# Editing an antibody Fv against an Actinomycetota endonuclease

The target is an endonuclease from Actinomycetota.

Target sequence: MNATTTITSKAHAAVRRYLEIKGYAVVEDGWAHGQDAVDFIARDGDALVFITTQVRDNVGEGIPEIARDRKAFERIAAAYLTDADITDCAVRLDTVSLLVIGNDRALLKHHINALGEVG

Starting Fv, numbered sequentially along each chain: VH: EVKLVESGGDLVKPGGSLKLSCAASGFTIDDYIMSWVRQTPDKRLEWVATIRYDGGSTYYPDSVKGRFTISRDNAKNTLYLQMSSLKSEDTAMYYCARRPRYSYGDMDYWGQGTTVTVSS VL: DIELTQSPSSLTVTAGEKVTMSCKSSQSLLLSGTSKNTLTWYQQKPGQPPKLLIYWASYRHSGVPDRFTGSGSGRDFTLTISSVQAEDLAVYYCQNYFGSRATFGAGTKLELK

Folding the sequences together gives this model.
């Protein structure tokens, strides 16, 4: 049961649990189209949320900042909507950063609607 | 031990219909993305349908879209493929396969297959 | 759409020899900002379904012997069997998910003399 899923880091599973606790309905646990990828696609109400993550275990470097690539987001959102035959859906990009600070401990930073913050 | 057992393959005429079943044992399909993949007589593999673990999202290639419907009954631990408007090019061995939730394409277990022949 | 081209279409070798086979993708499978490639290898022995062999281009599935090595990145991928055994007679397929759509190569058939 676990060979393919064991390549998923503990951090990926932790972010999934976080998203579910926040009330997101995870529909994809990783989705890639060409060189573009997101770590989750989830529903938050009627919106489809594309989620990128970054995990760091070097405490001295602090919580990682995730690059907010509007063009990559637009490409992968368009690809997913086409694949799923979805024609009318609000989409957004969220980022989730983790800094692992112990065996089972991490600091988490979630930026909701990350492209809306920058414009 | 993990098993996937396909059934329902048969000889049918063009334009006909068939429903394939895939019974899972040794695990529950609840947490798996389930797919049908066919192997044509020339031994090429072709993906034909995928259904997410929640049953709400299904995916098909253009070659079968509108003719094939994948479904799952998690209570019965069973995957289905309803095929209609069958063509000679649909002749193949049909496998069901599971894919873990976090996967970029690996189907980690395949059933033994069931043969569909479409011939006049 | 993506194309996966496997070569050669067949190989005939003597037991104990090293075997190398190729899978080439029409587009890069390297996920940006990572070292991960979304390429999978399957082994299909005669009369059996395909079995997962290698995922993410280079990671062996549980139970796969050390003689199987996946390598490559971007568009060019290789499966190597360091010392072929009789039980390795099979067709080997590469596969990728591009979005929700799976694509398989045509396969490389391995035979022993």
């Amino acid at each position: 049961m676990n060979a393919t899923t064991t390549i998923t880091s503990k951090a990926h599973a932790a972010v999934r649990r976080y998203l579910e606790i926040k009330g997101y309905a995870v529909v994809e646990d990783g989705w890639a189209h060409g060189q573009d990828a997101v770590d989750f696609i989830a529903r938050d109400g009627d919106a489809l949320v594309f989620i990128t993550t970054q995990v760091r275990d070097n405490v001295g470097e602090g919580i990682p900042e995730i690059a907010r690539d509007r063009k990559a987001f637009e490409r992968i959102a368009a690809a997913y909507l086409t694949d799923a035959d979805i024609t009318d859906c609000a989409v957004r990009l969220d980022t989730v950063s983790l800094l692992v600070i112990g065996n089972d401990r991490a600091l988490l930073k979630h930026h909701i609607n990350a492209l809306g913050e920058v414009g | 031990e993990v098993k996937l057992v396909e059934s329902g393959g048969d000889l049918v005429k063009p334009g006909g219909s068939l429903k394939l079943s895939c019974a899972a044992s040794g695990f529950t399909i609840d947490d798996y993305i389930m797919s049908w993949v066919r192997q044509t007589p020339d031994k090429r593999l072709e993906w034909v349908a995928t259904i997410r673990y929640d049953g709400g999202s299904t995916y098909y290639p253009d070659s079968v879209k509108g003719r094939f419907t994948i479904s799952r009954d998690n209570a019965k631990n069973t995957l289905y493929l309803q095929m209609s408007s069958l063509k000679s090019e649909d002749t193949a061995m049909y496998y069901c396969a599971r894919r873990p939730r976090y996967s970029y394409g690996d189907m980690d277990y395949w059933g033994q297959g069931t043969t569909v022949t479409v011939s006049s | 759409d993506i194309e996966l081209t496997q070569s050669p279409s067949s190989l005939t070798v003597t037991a104990g020899e090293k075997v190398t086979m190729s899978c080439k993708s029409s587009q890069s499978l390297l996920l940006s900002g990572t070292s991960k490639n979304t390429l999978t290898w399957y082994q299909q022995k005669p009369g059996q379904p395909p079995k997962l062999l290698i995922y993410w281009a280079s990671y062996r599935h549980s139970g796969v012997p050390d003689r199987f090595t996946g390598s490559g990145s971007g568009r060019d991928f290789t499966l190597t069997i360091s010392s072929v055994q009789a039980e390795d007679l099979a067709v080997y397929y590469c596969q990728n998910y591009f979005g929700s759509r799976a694509t398989f190569g045509a396969g490389t058939k391995l035979e022993l003399k």

All structures and binding effects here are model predictions, so experiments might show something different.

## Light CDR3 and the CDR1 loops

Q: Do heavy p.Tyr32Trp and light p.Arg101Thr improve predicted binding over the starting Fv, our reference?

A: No, the design is predicted to bind far worse. In the reference, heavy Tyr32 has no lasting target contact, and light Arg101 only grazes target Asp83. The edited Fv cannot be placed reliably, and such sparse contacts do not explain the loss.

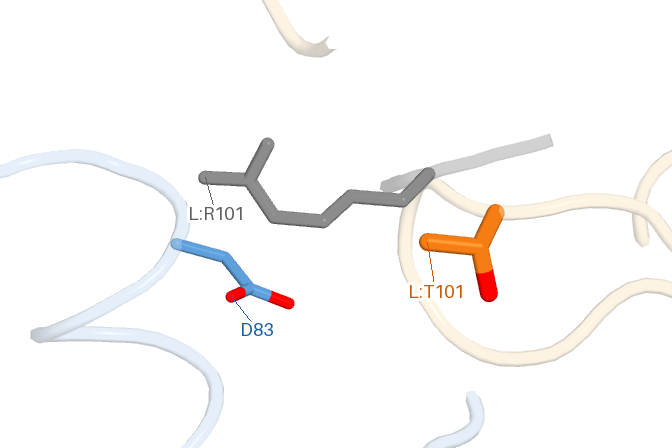
Light p.Arg101Thr near target Asp83, with the old side chain gray, the new one orange and target residues blue. Each close-up shows one of several predicted models, with close polar atoms joined by dashes; the text goes by what most predictions agree on, which may be fewer bonds.

Q: How would light p.Ser100Lys change the interaction?

A: It is expected to weaken it greatly. Light Ser100 hydrogen-bonds to target Trp31 and rests against target Asp83, which its backbone also bonds to. Lysine's placement is uncertain, but it is probably too long for this snug site, despite the acid nearby.

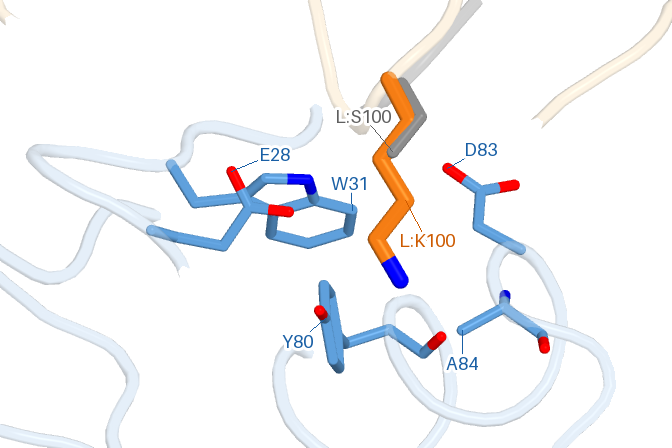
Light p.Ser100Lys overlaid on the reference pose, with target Trp31, Tyr80 and Asp83.

Q: Should light p.Phe98Tyr be avoided?

A: Not necessarily; predicted binding is about the same, and the reference stays. The pose shifts, yet either ring lies against target His33 and Gly34, suggesting that the added hydroxyl contributes little.

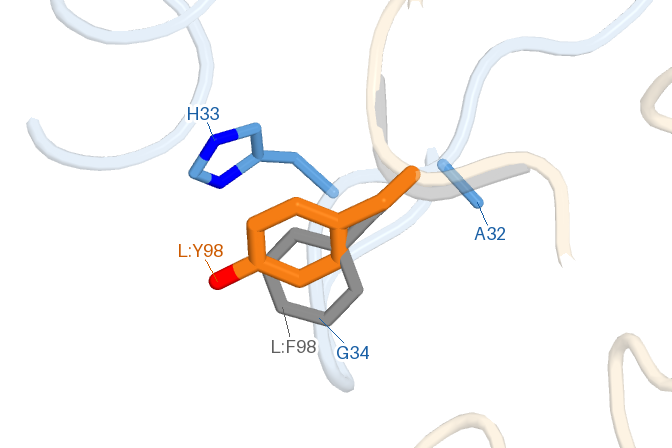
Light p.Phe98Tyr with target Ala32, His33 and Gly34.

Q: Is the design with light p.Leu31Trp and light p.Thr38Asp a poorer predicted binder than the reference?

A: Yes, far poorer in the model. Light Leu31 sits against target Ala37, and light Thr38 brushes target Ala32. No dependable pose emerges; a bulky ring or a charge may be ill suited to these small nonpolar neighbours.

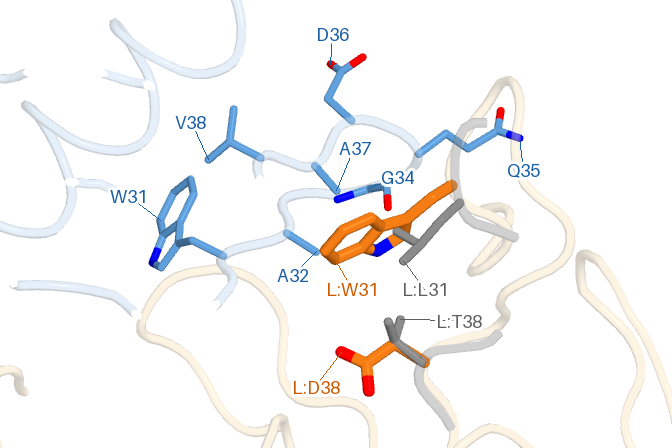
Light p.Leu31Trp and p.Thr38Asp overlaid on the reference pose, with target Ala32 and Ala37.

## Heavy CDR2 and the CDR3 loops

Q: Do heavy p.Tyr53Ser and light p.Phe98Leu raise predicted binding?

A: No, modelled binding falls sharply. Heavy Tyr53 hydrogen-bonds to the backbone of target Val26, while light Phe98 covers target His33 and Gly34. The new contacts are unresolved. Serine may lack the reach, or leucine the flat face, but the two effects cannot be separated.

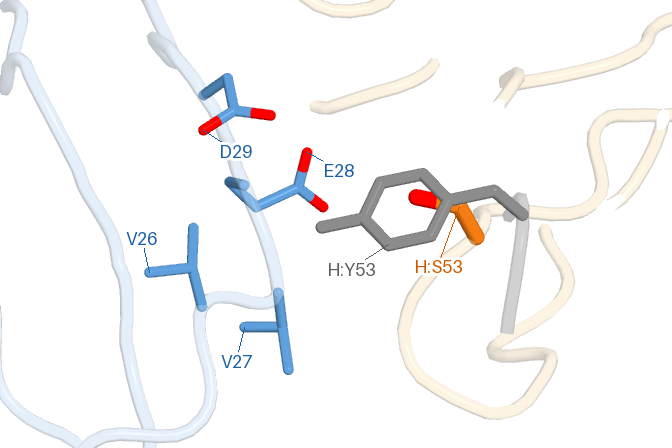
Heavy p.Tyr53Ser overlaid on the reference pose, with target Val26 through Asp29.

Q: How would heavy p.Pro100Lys with heavy p.Tyr104Pro alter the interaction?

A: The pair is predicted to weaken it severely. Heavy Pro100 makes no consistent target contact, whereas heavy Tyr104 spreads across target Gly30, Trp31 and Ala32. The design has no trustworthy pose; losing that ring or relocating a proline could disrupt the loop's fit.

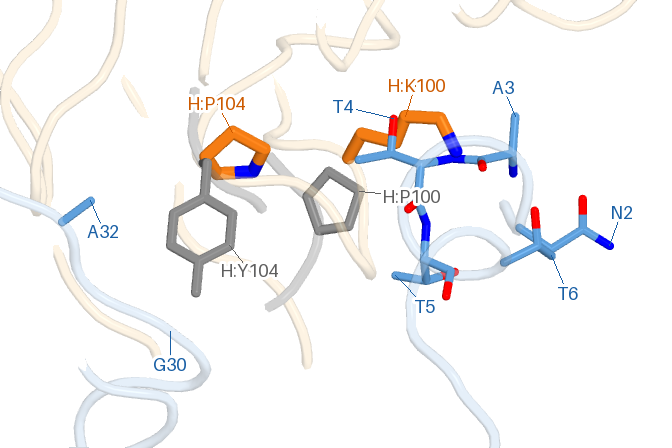
Heavy p.Pro100Lys and p.Tyr104Pro overlaid on the reference pose, with target Thr5, Gly30 and Ala32.

Q: Should the combination of heavy p.Tyr53Gly and heavy p.Ser103Leu be avoided?

A: Yes, predicted binding drops steeply. Glycine cannot replace heavy Tyr53's hydrogen bond to target Val26. Heavy Ser103 only skims target Asp29 and Gly30, where leucine might crowd a polar surface. With the new pose unsettled, either edit could be responsible.

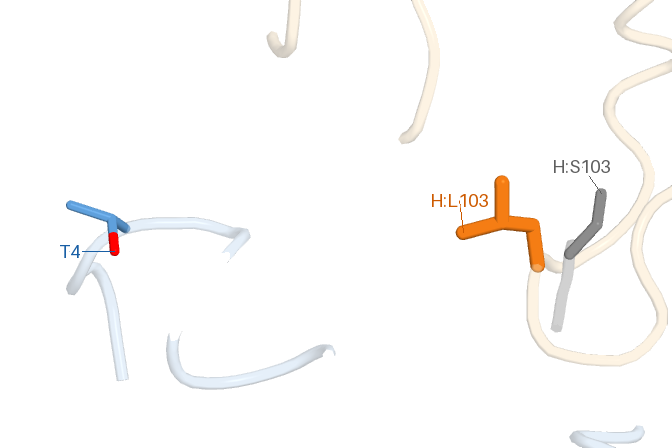
Heavy p.Ser103Leu with target Thr4.

Q: Is the design with heavy p.Tyr102Phe and light p.Gly99Lys expected to bind more poorly than the reference?

A: Yes, it is a much poorer predicted binder. Heavy Tyr102 leans on target His12 and Asp29, and light Gly99 shares a backbone-to-backbone hydrogen bond with target Ala32. Phenylalanine keeps the ring, so lysine obstructing that close approach is a plausible cause, though it is not isolated and no reliable pose confirms it.

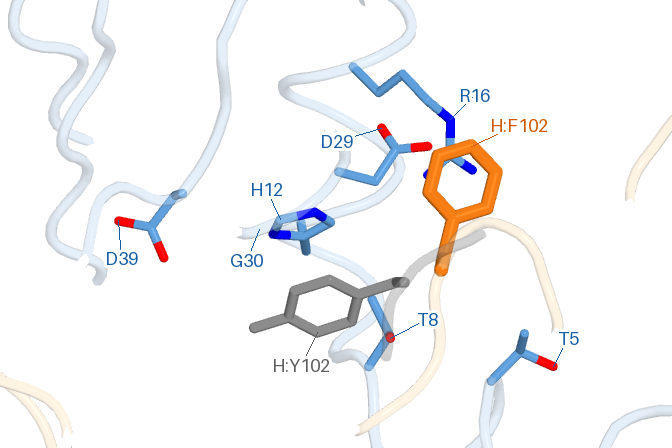
Heavy p.Tyr102Phe overlaid on the reference pose, with target His12 and Asp29.

Q: Does heavy p.Tyr104Pro alone improve predicted binding?

A: No, computed binding is far worse. The ring covering target Gly30, Trp31 and Ala32 is gone, and the Fv finds no clear placement. This edit suffices for a large loss, probably because proline offers less surface and constrains the backbone.

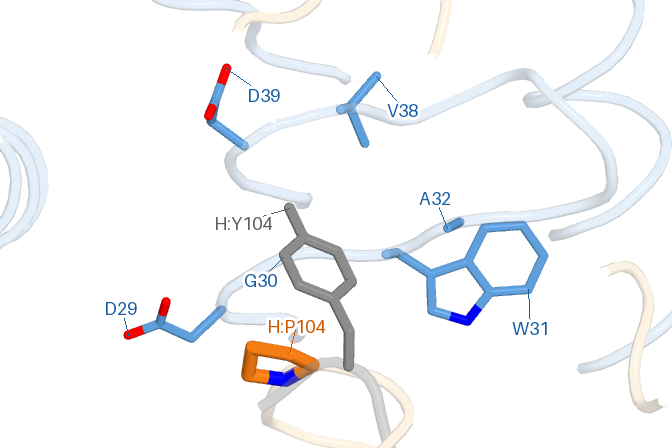
Heavy p.Tyr104Pro with target Gly30, Trp31 and Ala32.

Q: What would heavy p.Tyr102Trp do to the interaction?

A: It is expected to weaken it. Tyrosine fits against target His12 and Asp29, while tryptophan's contacts remain uncertain. The larger ring may fit awkwardly; being aromatic is apparently not enough.

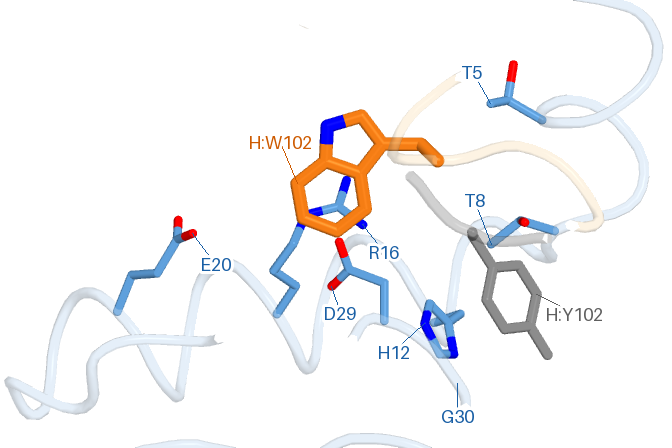
Heavy p.Tyr102Trp overlaid on the reference pose, with target His12, Arg16 and Asp29.

Q: Should we avoid pairing heavy p.Arg52Lys with heavy p.Tyr53Lys?

A: Yes, modelled binding drops a long way. Heavy Arg52 forms a salt bridge with target Glu28, beside heavy Tyr53's bond to target Val26. Neither lysine can be positioned with confidence. One keeps the charge but changes its geometry, and the other replaces a ring with a charge; either could matter.

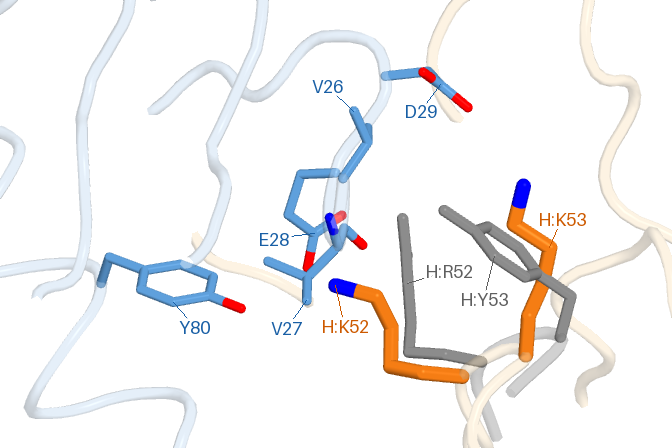
Heavy p.Arg52Lys and p.Tyr53Lys overlaid on the reference pose, with target Val26, Glu28 and Tyr80.

Q: Is the heavy p.Tyr102Gly design a poorer predicted binder than the reference?

A: Yes, it is modelled as poorer. No firm pose results, and glycine has no side chain to lay against target His12 and Asp29. Lost packing or a looser loop could account for this.

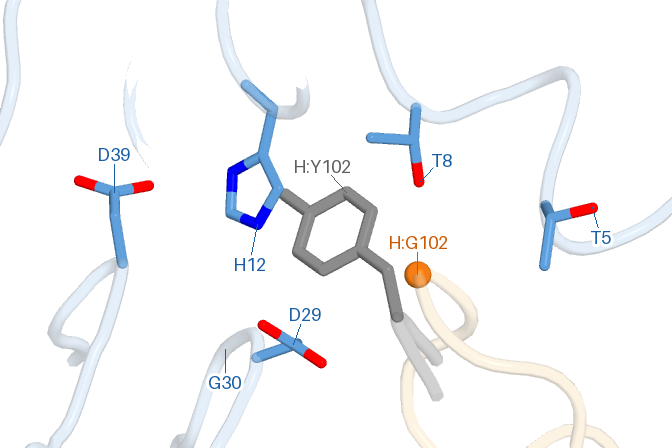
Heavy p.Tyr102Gly overlaid on the reference pose, with target His12 and Asp29.

## Light CDR1 at target Ala37

Q: Does light p.Leu31Ile make the Fv a better predicted binder?

A: Yes, predicted binding goes up, and this design becomes the reference. Both side chains rest on target Ala37, but the pose shifts. Heavy Tyr53 gains a hydrogen bond to target Arg16 and packing with target Val27, and heavy Tyr102's backbone bonds to target Asp29. Meanwhile, heavy Arg101 stops packing against target Asp29, and light Ser28 lets go of target Gln35. Isoleucine branches closer to the backbone, which may reseat the Fv enough to benefit the other chain.

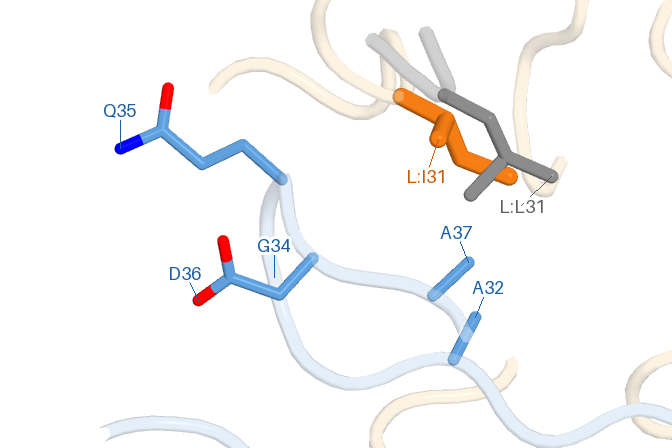
Light p.Leu31Ile with target Gln35 and Ala37.

## The heavy chain at target Asp83, Glu28 and His12

Q: How would heavy p.Arg52Gly with heavy p.Tyr59Arg change the interaction?

A: They are predicted to strengthen it, and both join the reference. Glycine gives up heavy Arg52's packing and salt bridge with target Glu28, and its hydrogen bond to target Tyr80. Heavy Arg59, like the tyrosine it replaces, bonds to target Tyr80 and lies against target Asp83 and Ala84. It adds a salt bridge to target Asp83 and a hydrogen bond to that residue's backbone, while light Ser100's backbone loses its bond to the same aspartate. The new charge pairing plausibly outweighs the losses, although neither edit is tested alone.

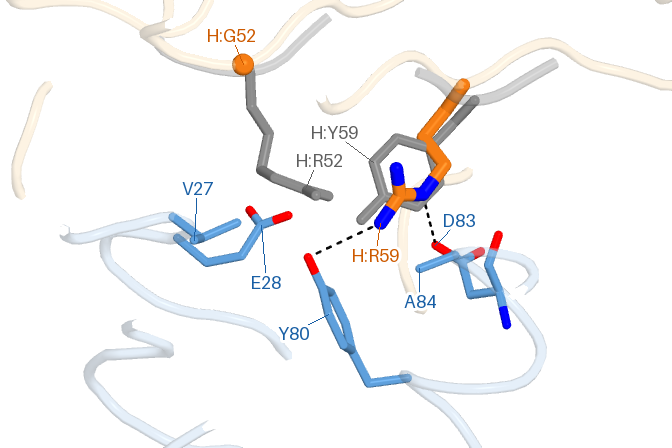
Heavy p.Arg52Gly and p.Tyr59Arg with target Glu28, Tyr80, Asp83 and Ala84.

Q: Should heavy p.Arg99His be avoided?

A: Yes, predicted binding plunges. In this reference, heavy Arg99 forms a salt bridge with target Glu28. The histidine design yields no convincing pose. Shorter and mostly uncharged, histidine probably cannot keep that bridge, which may matter especially with heavy Arg52 gone.

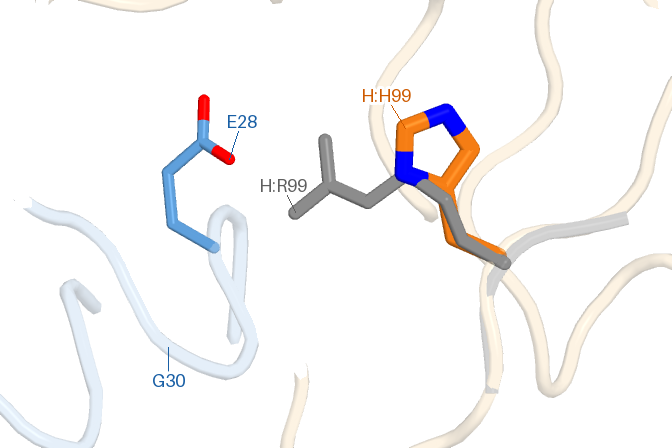
Heavy p.Arg99His with target Glu28 and Gly30.

Q: Is the heavy p.Tyr102Glu design a poorer predicted binder than the reference?

A: No, it is modelled as roughly equivalent, and the reference keeps its tyrosine. Glutamate retains packing against target His12 and also reaches target Ser9, while heavy Tyr53 loses its hydrogen bond and packing with target Arg16. These changes may offset each other, and a ring seems dispensable at heavy 102 in this setting.

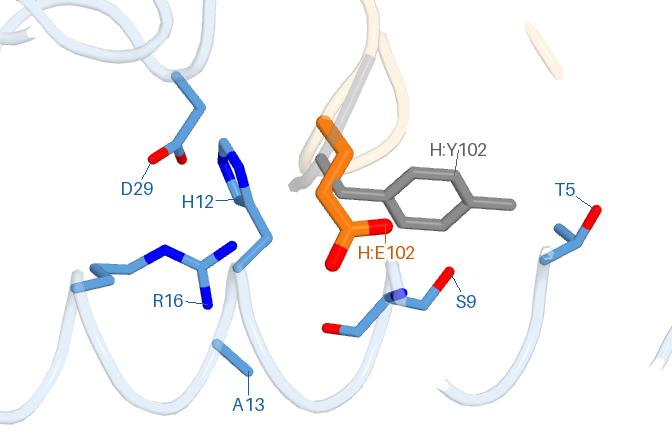
Heavy p.Tyr102Glu with target Ser9, His12 and Arg16.

## The whole interface

The best design carries light p.Leu31Ile, heavy p.Arg52Gly and heavy p.Tyr59Arg. It is predicted to bind far better than the starting Fv, with moderate confidence in its modelled interface.

Final sequence: VH: EVKLVESGGDLVKPGGSLKLSCAASGFTIDDYIMSWVRQTPDKRLEWVATIGYDGGSTRYPDSVKGRFTISRDNAKNTLYLQMSSLKSEDTAMYYCARRPRYSYGDMDYWGQGTTVTVSS VL: DIELTQSPSSLTVTAGEKVTMSCKSSQSLLISGTSKNTLTWYQQKPGQPPKLLIYWASYRHSGVPDRFTGSGSGRDFTLTISSVQAEDLAVYYCQNYFGSRATFGAGTKLELK

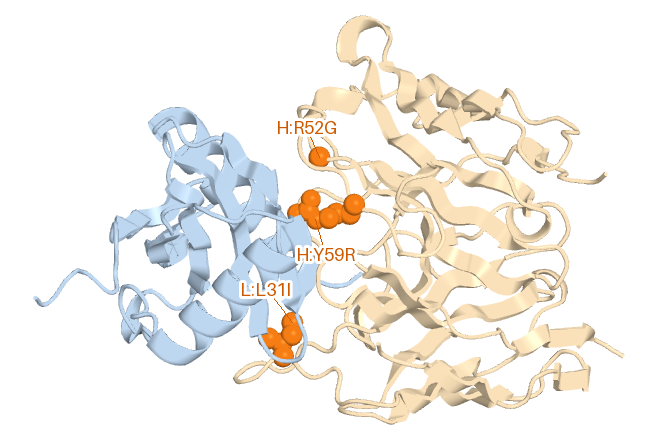
The final complex, with the target pale blue, the binder pale orange and side chains that differ from the start as orange spheres.

On the heavy chain, the predictions favor arginines at 59 and 99, facing target Asp83 and Glu28 respectively; with these present, glycine is acceptable at 52. They favor heavy Tyr104 across target Gly30 to Ala32, and probably heavy Tyr53 beside target Arg16, Val26 and Val27, though that position is only edited in pairs. Heavy 102 accepts tyrosine or glutamate against target His12.

On the light chain, they favor isoleucine at 31 against target Ala37, phenylalanine or tyrosine at 98 over target His33 and Gly34, and the small Gly99 and Ser100 for close hydrogen bonds to target Ala32, Trp31 and Asp83.

The clearest predicted liabilities are lysine at light 100, proline at heavy 104 and histidine at heavy 99, followed by tryptophan or glycine at heavy 102.